The target was the C-type lectin domain of the secretory phospholipase A2 receptor from Pongo abelii.

Target sequence: YQDAEYLFHTFASEWLNFEFVCSWLHSDLLTIHSAHEQEFIHSKIKALSKYGASWWIGLQEERANDEFRWRDGTPVIYQNWDTGRERPVNNQSQRCGFISSITGLWGSEECSVSMPSICK

Starting binder sequence: MNPSETLRAVEARKEIVDRNPKSDAARDDLERLLKTAIRETDQPDFRDVLETLLAALRKLRRENQ

A model of the two together, with the target as the first chain:
């Protein structure tokens, strides 16, 4: 994280749109691999909370009700899920992961919902 | 158009550019869309992203020529 560059996008759009934007800019949707990285990201989006309470990160279910994976292919070792927000009960579509600017905890939401996001 | 609709249109044209790397027409069409979107948006943060994408497109055109 200390050598990584982060782009914070304060406009809201769908998860897939940010995957496209990040990819075109030779980056990926944010991955978080340590508590130190988590604290850094949380402090940044806390300062930007007026733009959104939830921010897309690079977590996606590969299929509905499947395991979340980092979109850049790296393993999900460090986790910061809010309890129960990983898999909502009526999940019939592929879900994407977000980080709360309020709590710093991760949740999931339908990928077509608009949120701000972060490229790494 | 909202940011989501604009980005979907941009992505569709970028796909054409990627499949046709020697097509000036495809690159010109995408550049024109980006310039129009930059002019028309009233959201400064979205305009900044579009300007960044336009700069990336212009760099891509130089590298492919």

All structures and binding outcomes described here were computed predictions, and none was measured.

The first step made four edits to the binder: tryptophan in place of Val10, aspartate in place of Glu11, serine in place of Leu30 and histidine in place of Leu34. The variant was predicted to bind far worse. In helix 1, Val10 and Glu11 had rested against target Phe20, while both helix 2 leucines had grazed target Trp24. No reliable pose emerged to show which edit mattered. The starting design remained the template, the best design so far and the basis for the next edit.

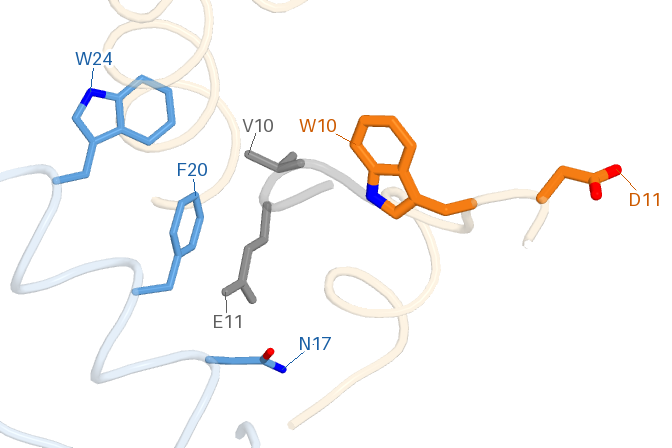
Aspartate in place of Glu11 and tryptophan in place of Val10 are overlaid on the template's pose, with old side chains gray, new ones orange and target Asn17, Phe20 and Trp24 blue. In every panel, a dashed line is a polar contact in that particular model; a bond that most other predictions lack is treated as absent in the text.

With tryptophan in place of Phe46, in helix 3, the binder was predicted to bind far worse. Either ring lay against target Phe11, but binder Ser4 lost its backbone hydrogen bond to target Asn17. The larger ring may have disturbed the seating of helix 1.

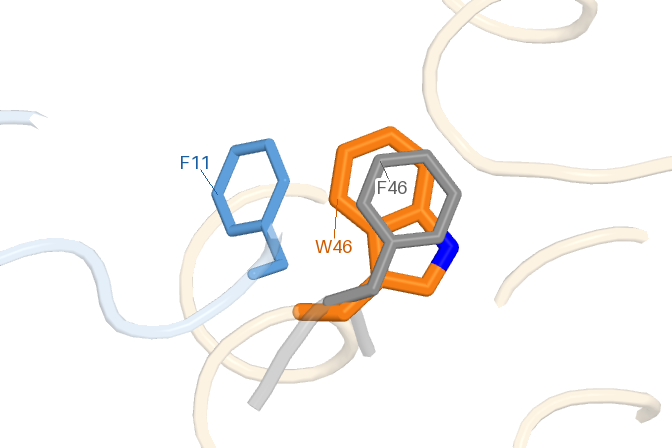
Tryptophan in place of Phe46 is shown beside target Phe11.

Next came asparagine in place of Arg8, glycine in place of Asp45, leucine in place of Thr52 and glutamate in place of Leu53. Predicted binding was far worse, and the binder could not be placed with confidence. Arg8 had formed a salt bridge with target Glu14, Asp45 had hydrogen-bonded to target Thr10 and Phe11, and Thr52 and Leu53 had covered target Leu25. Removing polar anchors and bringing a charge to a hydrophobic patch could each have hurt.

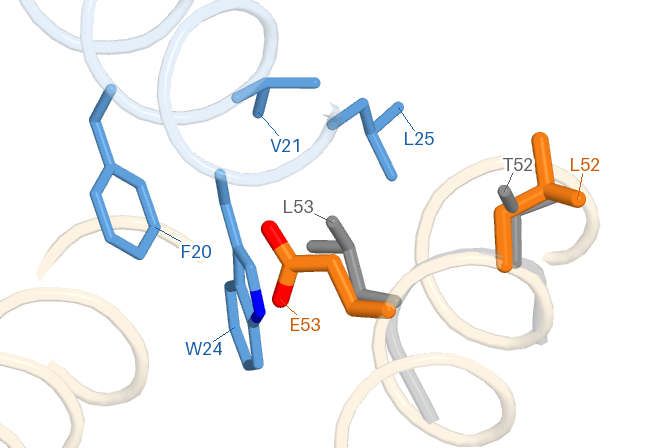
Glutamate in place of Leu53 and leucine in place of Thr52 are overlaid on the template's pose near target Trp24 and Leu25.

Tryptophan in place of Lys14, in helix 1, was predicted to bind worse. The lysine had lain along target Phe20 and Trp24, whereas tryptophan met only Trp24. Binder Leu53 also left target Leu25, and binder Leu57 left target Trp24, suggesting that the bulky ring disrupted nearby packing.

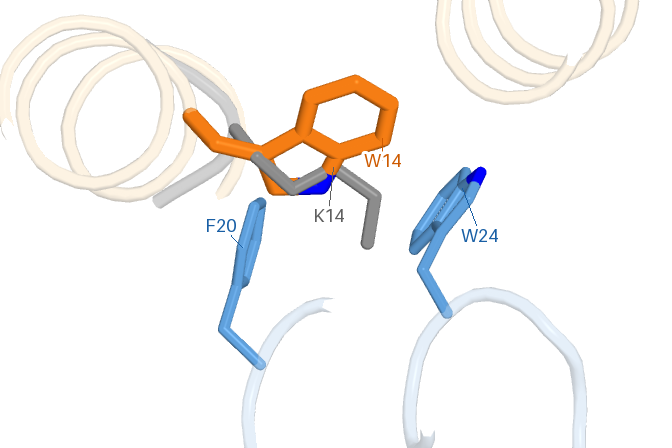
Tryptophan in place of Lys14 appears with target Phe20 and Trp24.

The fifth step combined tryptophan in place of Val10, phenylalanine in place of both Leu30 and Val49, and leucine in place of Thr52. This design was predicted to bind far worse. The original residues had met the target at Phe20 (Val10), His9 and Phe11 (Val49), Leu25 (Thr52) and, faintly, Trp24 (Leu30). Every replacement was larger, so crowding was plausible, although there was no dependable pose to confirm it.

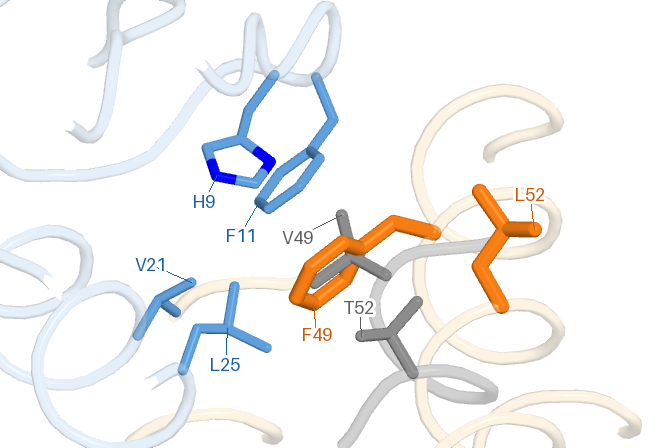
Phenylalanine in place of Val49 and leucine in place of Thr52 are drawn with target His9, Phe11, Val21 and Leu25.

A variant with glutamate in place of Arg8, arginine in place of Gln43, tyrosine in place of Leu53 and leucine in place of Ala56 was predicted to bind far worse. Its placement was uncertain. Reversing the charge of Arg8 may have turned attraction to target Glu14 into repulsion, but the edits also altered the packing of Leu53 and Ala56 against target Trp24, and the light touch of Gln43 on target Phe11.

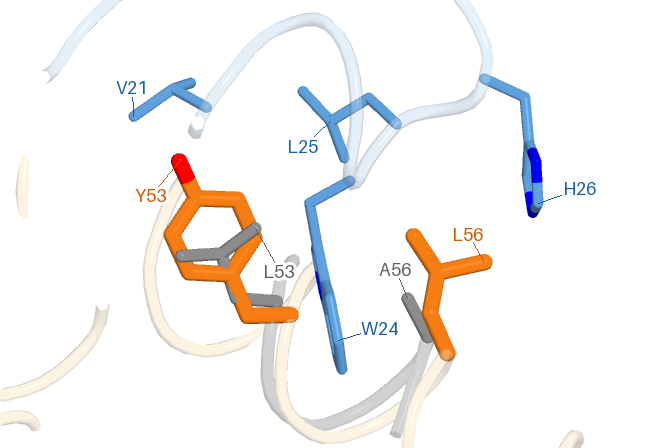
Tyrosine in place of Leu53 and leucine in place of Ala56 appear with target Val21, Trp24, Leu25 and His26.

Threonine in place of Lys14, isoleucine in place of Asp45, glutamate in place of Phe46 and phenylalanine in place of Leu53 were tried together. The prediction was for far worse binding, with no trustworthy pose. Isoleucine could not supply the side-chain hydrogen bonds of Asp45, and glutamate seemed a poor substitute for a ring against target Phe11. Their effects could not be separated from those of the two edits facing target Trp24.

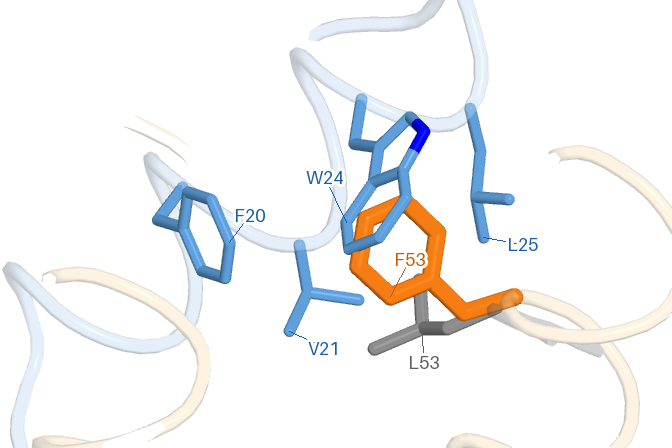
Phenylalanine in place of Leu53 is overlaid on the template's pose near target Phe20, Val21, Trp24 and Leu25.

The eighth step put aspartate in place of Glu11, alanine in place of Lys14, valine in place of Leu30 and serine in place of Ala56. The result was predicted to bind worse. Asp11 and Ala14 still reached target Phe20, but Ala14 lost target Trp24, which Ser56 and Val30 only brushed. That target residue gained packing from binder Val10 and a backbone hydrogen bond from binder Leu53, apparently too little to compensate.

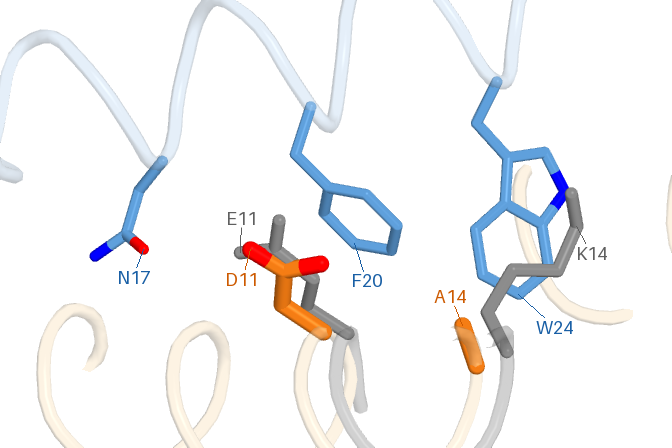
Alanine in place of Lys14 and aspartate in place of Glu11 are shown with target Asn17, Phe20 and Trp24.

Phenylalanine in place of Gln43, in a binder loop, made predicted binding worse. Glutamine had only skimmed target Phe11, and the new ring found no steady partner on the target. Binder Leu57 also lost contact with target Trp24, though the local contacts did not explain why.

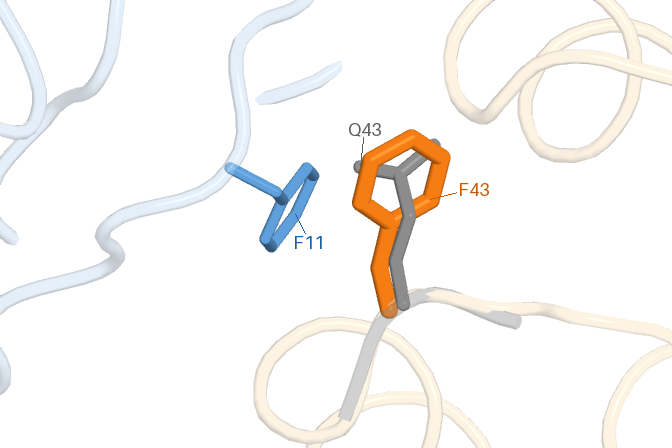
Phenylalanine in place of Gln43 is drawn with target Phe11.

Phenylalanine in place of Leu53, this time alone, was predicted to bind better. The ring kept leucine's contacts with target Trp24 and Leu25 and extended from helix 3 to target Val21, probably filling that hydrophobic patch more fully. Binder Asp45 traded packing against target Thr10 for a hydrogen bond to its backbone, while binder Leu7 left target Phe11 and binder Ala56 drew back from target Trp24. This design became the template, showing that the seventh step's combination had hidden a useful edit.

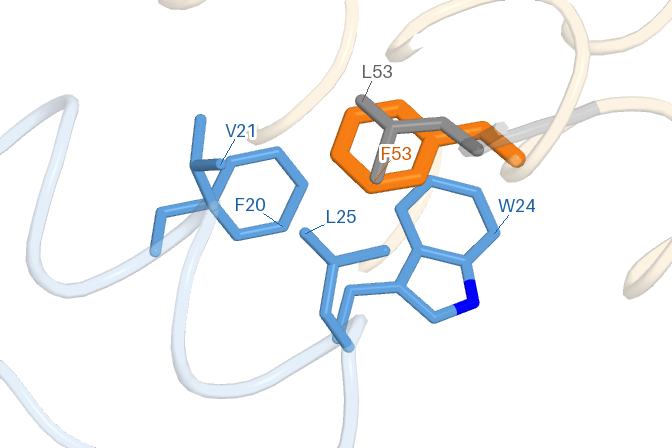
Phenylalanine in place of Leu53 appears with target Phe20, Val21, Trp24 and Leu25.

That template received aspartate in place of Glu11, arginine in place of Gln43, methionine in place of Phe46 and valine in place of Phe53. The variant was predicted to bind far worse. The binder shifted, and although Arg43 formed a salt bridge with target Glu14, Met46 lost target Phe11 and Val53 lost target Val21 and Leu25. Binder Pro3 and Ser4 gave up their contacts too. The two aromatic rings may have helped hold the original orientation.

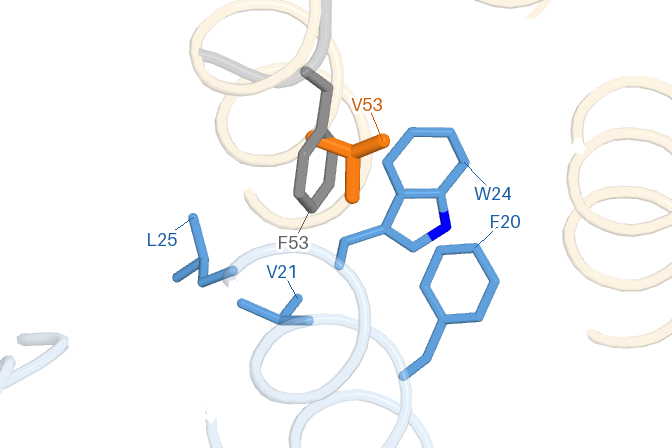
Valine in place of Phe53 is shown with target Phe20, Val21, Trp24 and Leu25.

With lysine in place of Asp45, predicted binding was far worse. Aspartate had hydrogen-bonded to the side chain and backbone of target Thr10, whereas lysine scarcely reached target Thr10 and Phe11. This helix 3 position seemed to need a short hydrogen-bond acceptor, a role that a long, positive side chain could not fill.

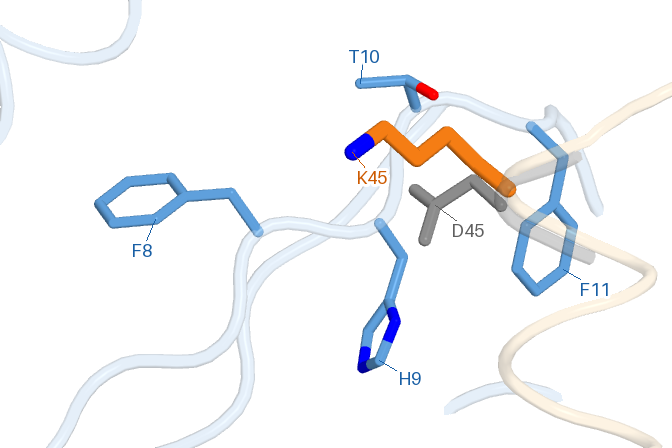
Lysine in place of Asp45 is drawn with target Phe8, His9, Thr10 and Phe11.

The thirteenth step introduced asparagine in place of Ser4, isoleucine in place of Val10, leucine in place of Glu11 and tryptophan in place of Phe53. This combination was predicted to bind far worse. Asn4 kept serine's partners, target Ser13 and Asn17, and also hydrogen-bonded to target Glu14. Ile10 and Leu11 stayed on target Phe20, and Trp53 exchanged target Leu25 for Phe20. These contacts did not explain so large a decline.

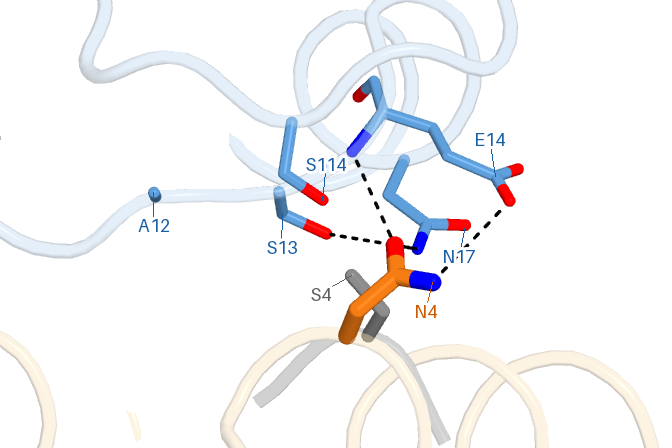
Asparagine in place of Ser4 appears with target Ala12, Ser13, Glu14, Asn17 and Ser114.

Glutamate in place of both Lys14 and Val49, leucine in place of Phe53 and arginine in place of Ala56 gave a design predicted to bind far worse. It had no convincing pose. Lys14 had lain against target Phe20 and Trp24, and Val49 against target Phe11, so both new carboxylates probably faced unsuitable nonpolar surfaces. The step also undid the earlier gain at binder position 53.

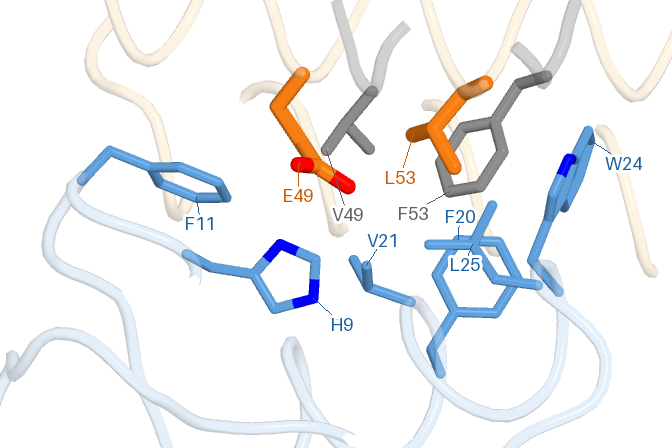
Leucine in place of Phe53 and glutamate in place of Val49 are shown with target His9, Phe11, Phe20, Val21, Trp24 and Leu25.

Lysine in place of Glu11 was predicted to bind better and joined Phe53 in the template. Both the old and new side chains leaned on target Phe20, so the contacts alone did not explain the gain. Lysine's longer hydrocarbon stem or its positive charge may have suited the aromatic ring.

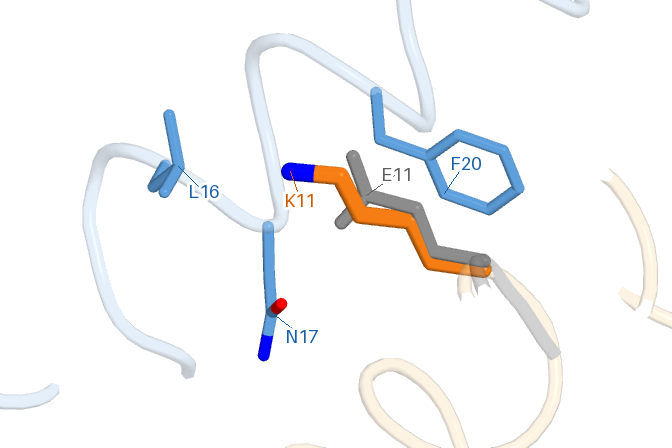
Lysine in place of Glu11 is drawn with target Leu16, Asn17 and Phe20.

Lysine in place of Ala56 left predicted binding about the same. Alanine had only grazed target Trp24, while lysine lay against target Trp24 and Leu25 and hydrogen-bonded to target His26. The cost of restraining a flexible side chain may have offset these additions. The template kept Ala56.

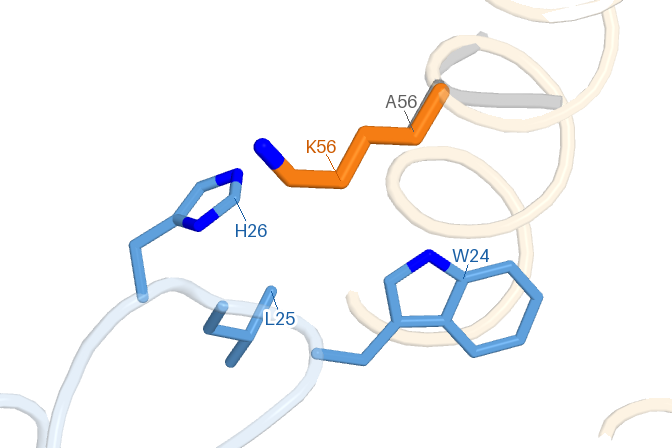
Lysine in place of Ala56 appears with target Trp24, Leu25 and His26.

The following step combined asparagine in place of Asp45, leucine in place of Val49, lysine in place of Ala56 and histidine in place of Arg61. The design was predicted to bind better, and all four helix 3 edits entered the template. Asn45 retained only the hydrogen bond to the backbone of target Thr10. Where valine had met just target Phe11, Leu49 also reached target Val21 and Leu25. Lys56 rested on target Trp24 and Leu25, binder Thr52 left that leucine, and His61, like the arginine, had no lasting target contact. Broader hydrophobic coverage was a plausible cause, but no single edit could be credited.

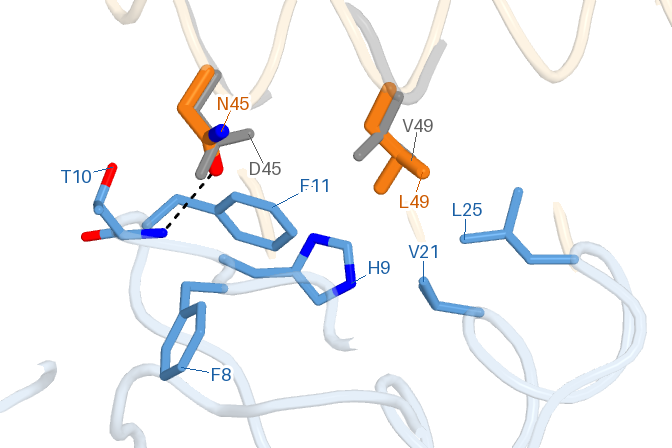
Asparagine in place of Asp45 and leucine in place of Val49 are shown with target Phe8, His9, Thr10, Phe11, Val21 and Leu25.

With methionine in place of Lys56, the binder was predicted to bind worse. Methionine kept the contacts with target Trp24 and Leu25, and binder Asn45 even gained a hydrogen bond to target Thr10, so the contacts left the decline unexplained. The template kept Lys56.

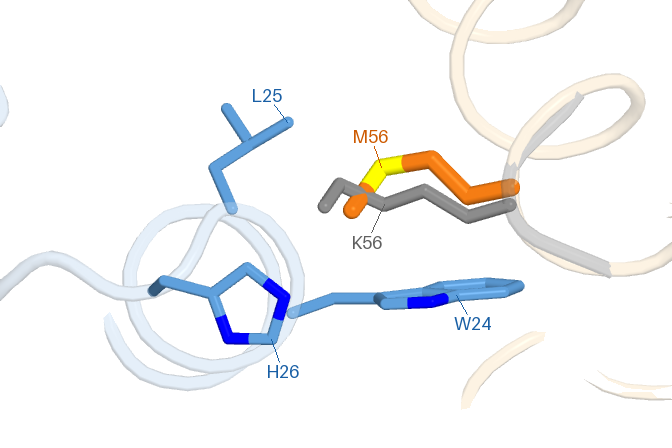
Methionine in place of Lys56 is drawn with target Trp24, Leu25 and His26.

The best design overall came from the seventeenth step. It carried Lys11, Asn45, Leu49, Phe53, Lys56 and His61, had a confidently modelled interface, and was predicted to bind far better than the starting binder.

Final binder sequence: MNPSETLRAVKARKEIVDRNPKSDAARDDLERLLKTAIRETDQPNFRDLLETFLAKLRKLHRENQ

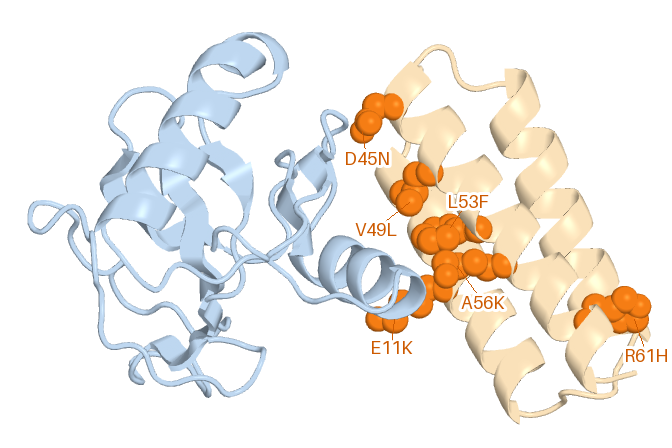
The whole final complex is shown with the target pale blue, the binder pale orange and the side chains that differ from the start as orange spheres.

The predictions favored a binder whose helices 1 and 3 covered the hydrophobic surface formed by target Phe11, Phe20, Val21, Trp24 and Leu25. On binder helix 3, this meant phenylalanine at positions 46 and 53 and a short hydrogen-bond acceptor, aspartate or asparagine, at 45 for target Thr10. Leucine suited position 49, though it was tested only in combination. At 56, lysine was preferred to methionine but on its own merely matched alanine.

On binder helix 1, the predictions favored lysine at 11 against target Phe20, and at 14 across target Phe20 and Trp24. Binder Pro3, Leu7 and Val10 supplied nonpolar packing, Ser4 hydrogen-bonded to target Ser13, Asn17 and Ser114, and binder Arg8 paired with target Glu14, although none of these five was edited alone.

The clearest binder edits to avoid were tryptophan at 14 or 46, lysine at 45 and phenylalanine at 43. Glutamate at the hydrophobic positions 46, 49 and 53 also looked unfavorable, on the weaker evidence of combined edits. Added contacts alone did not reliably improve predicted binding.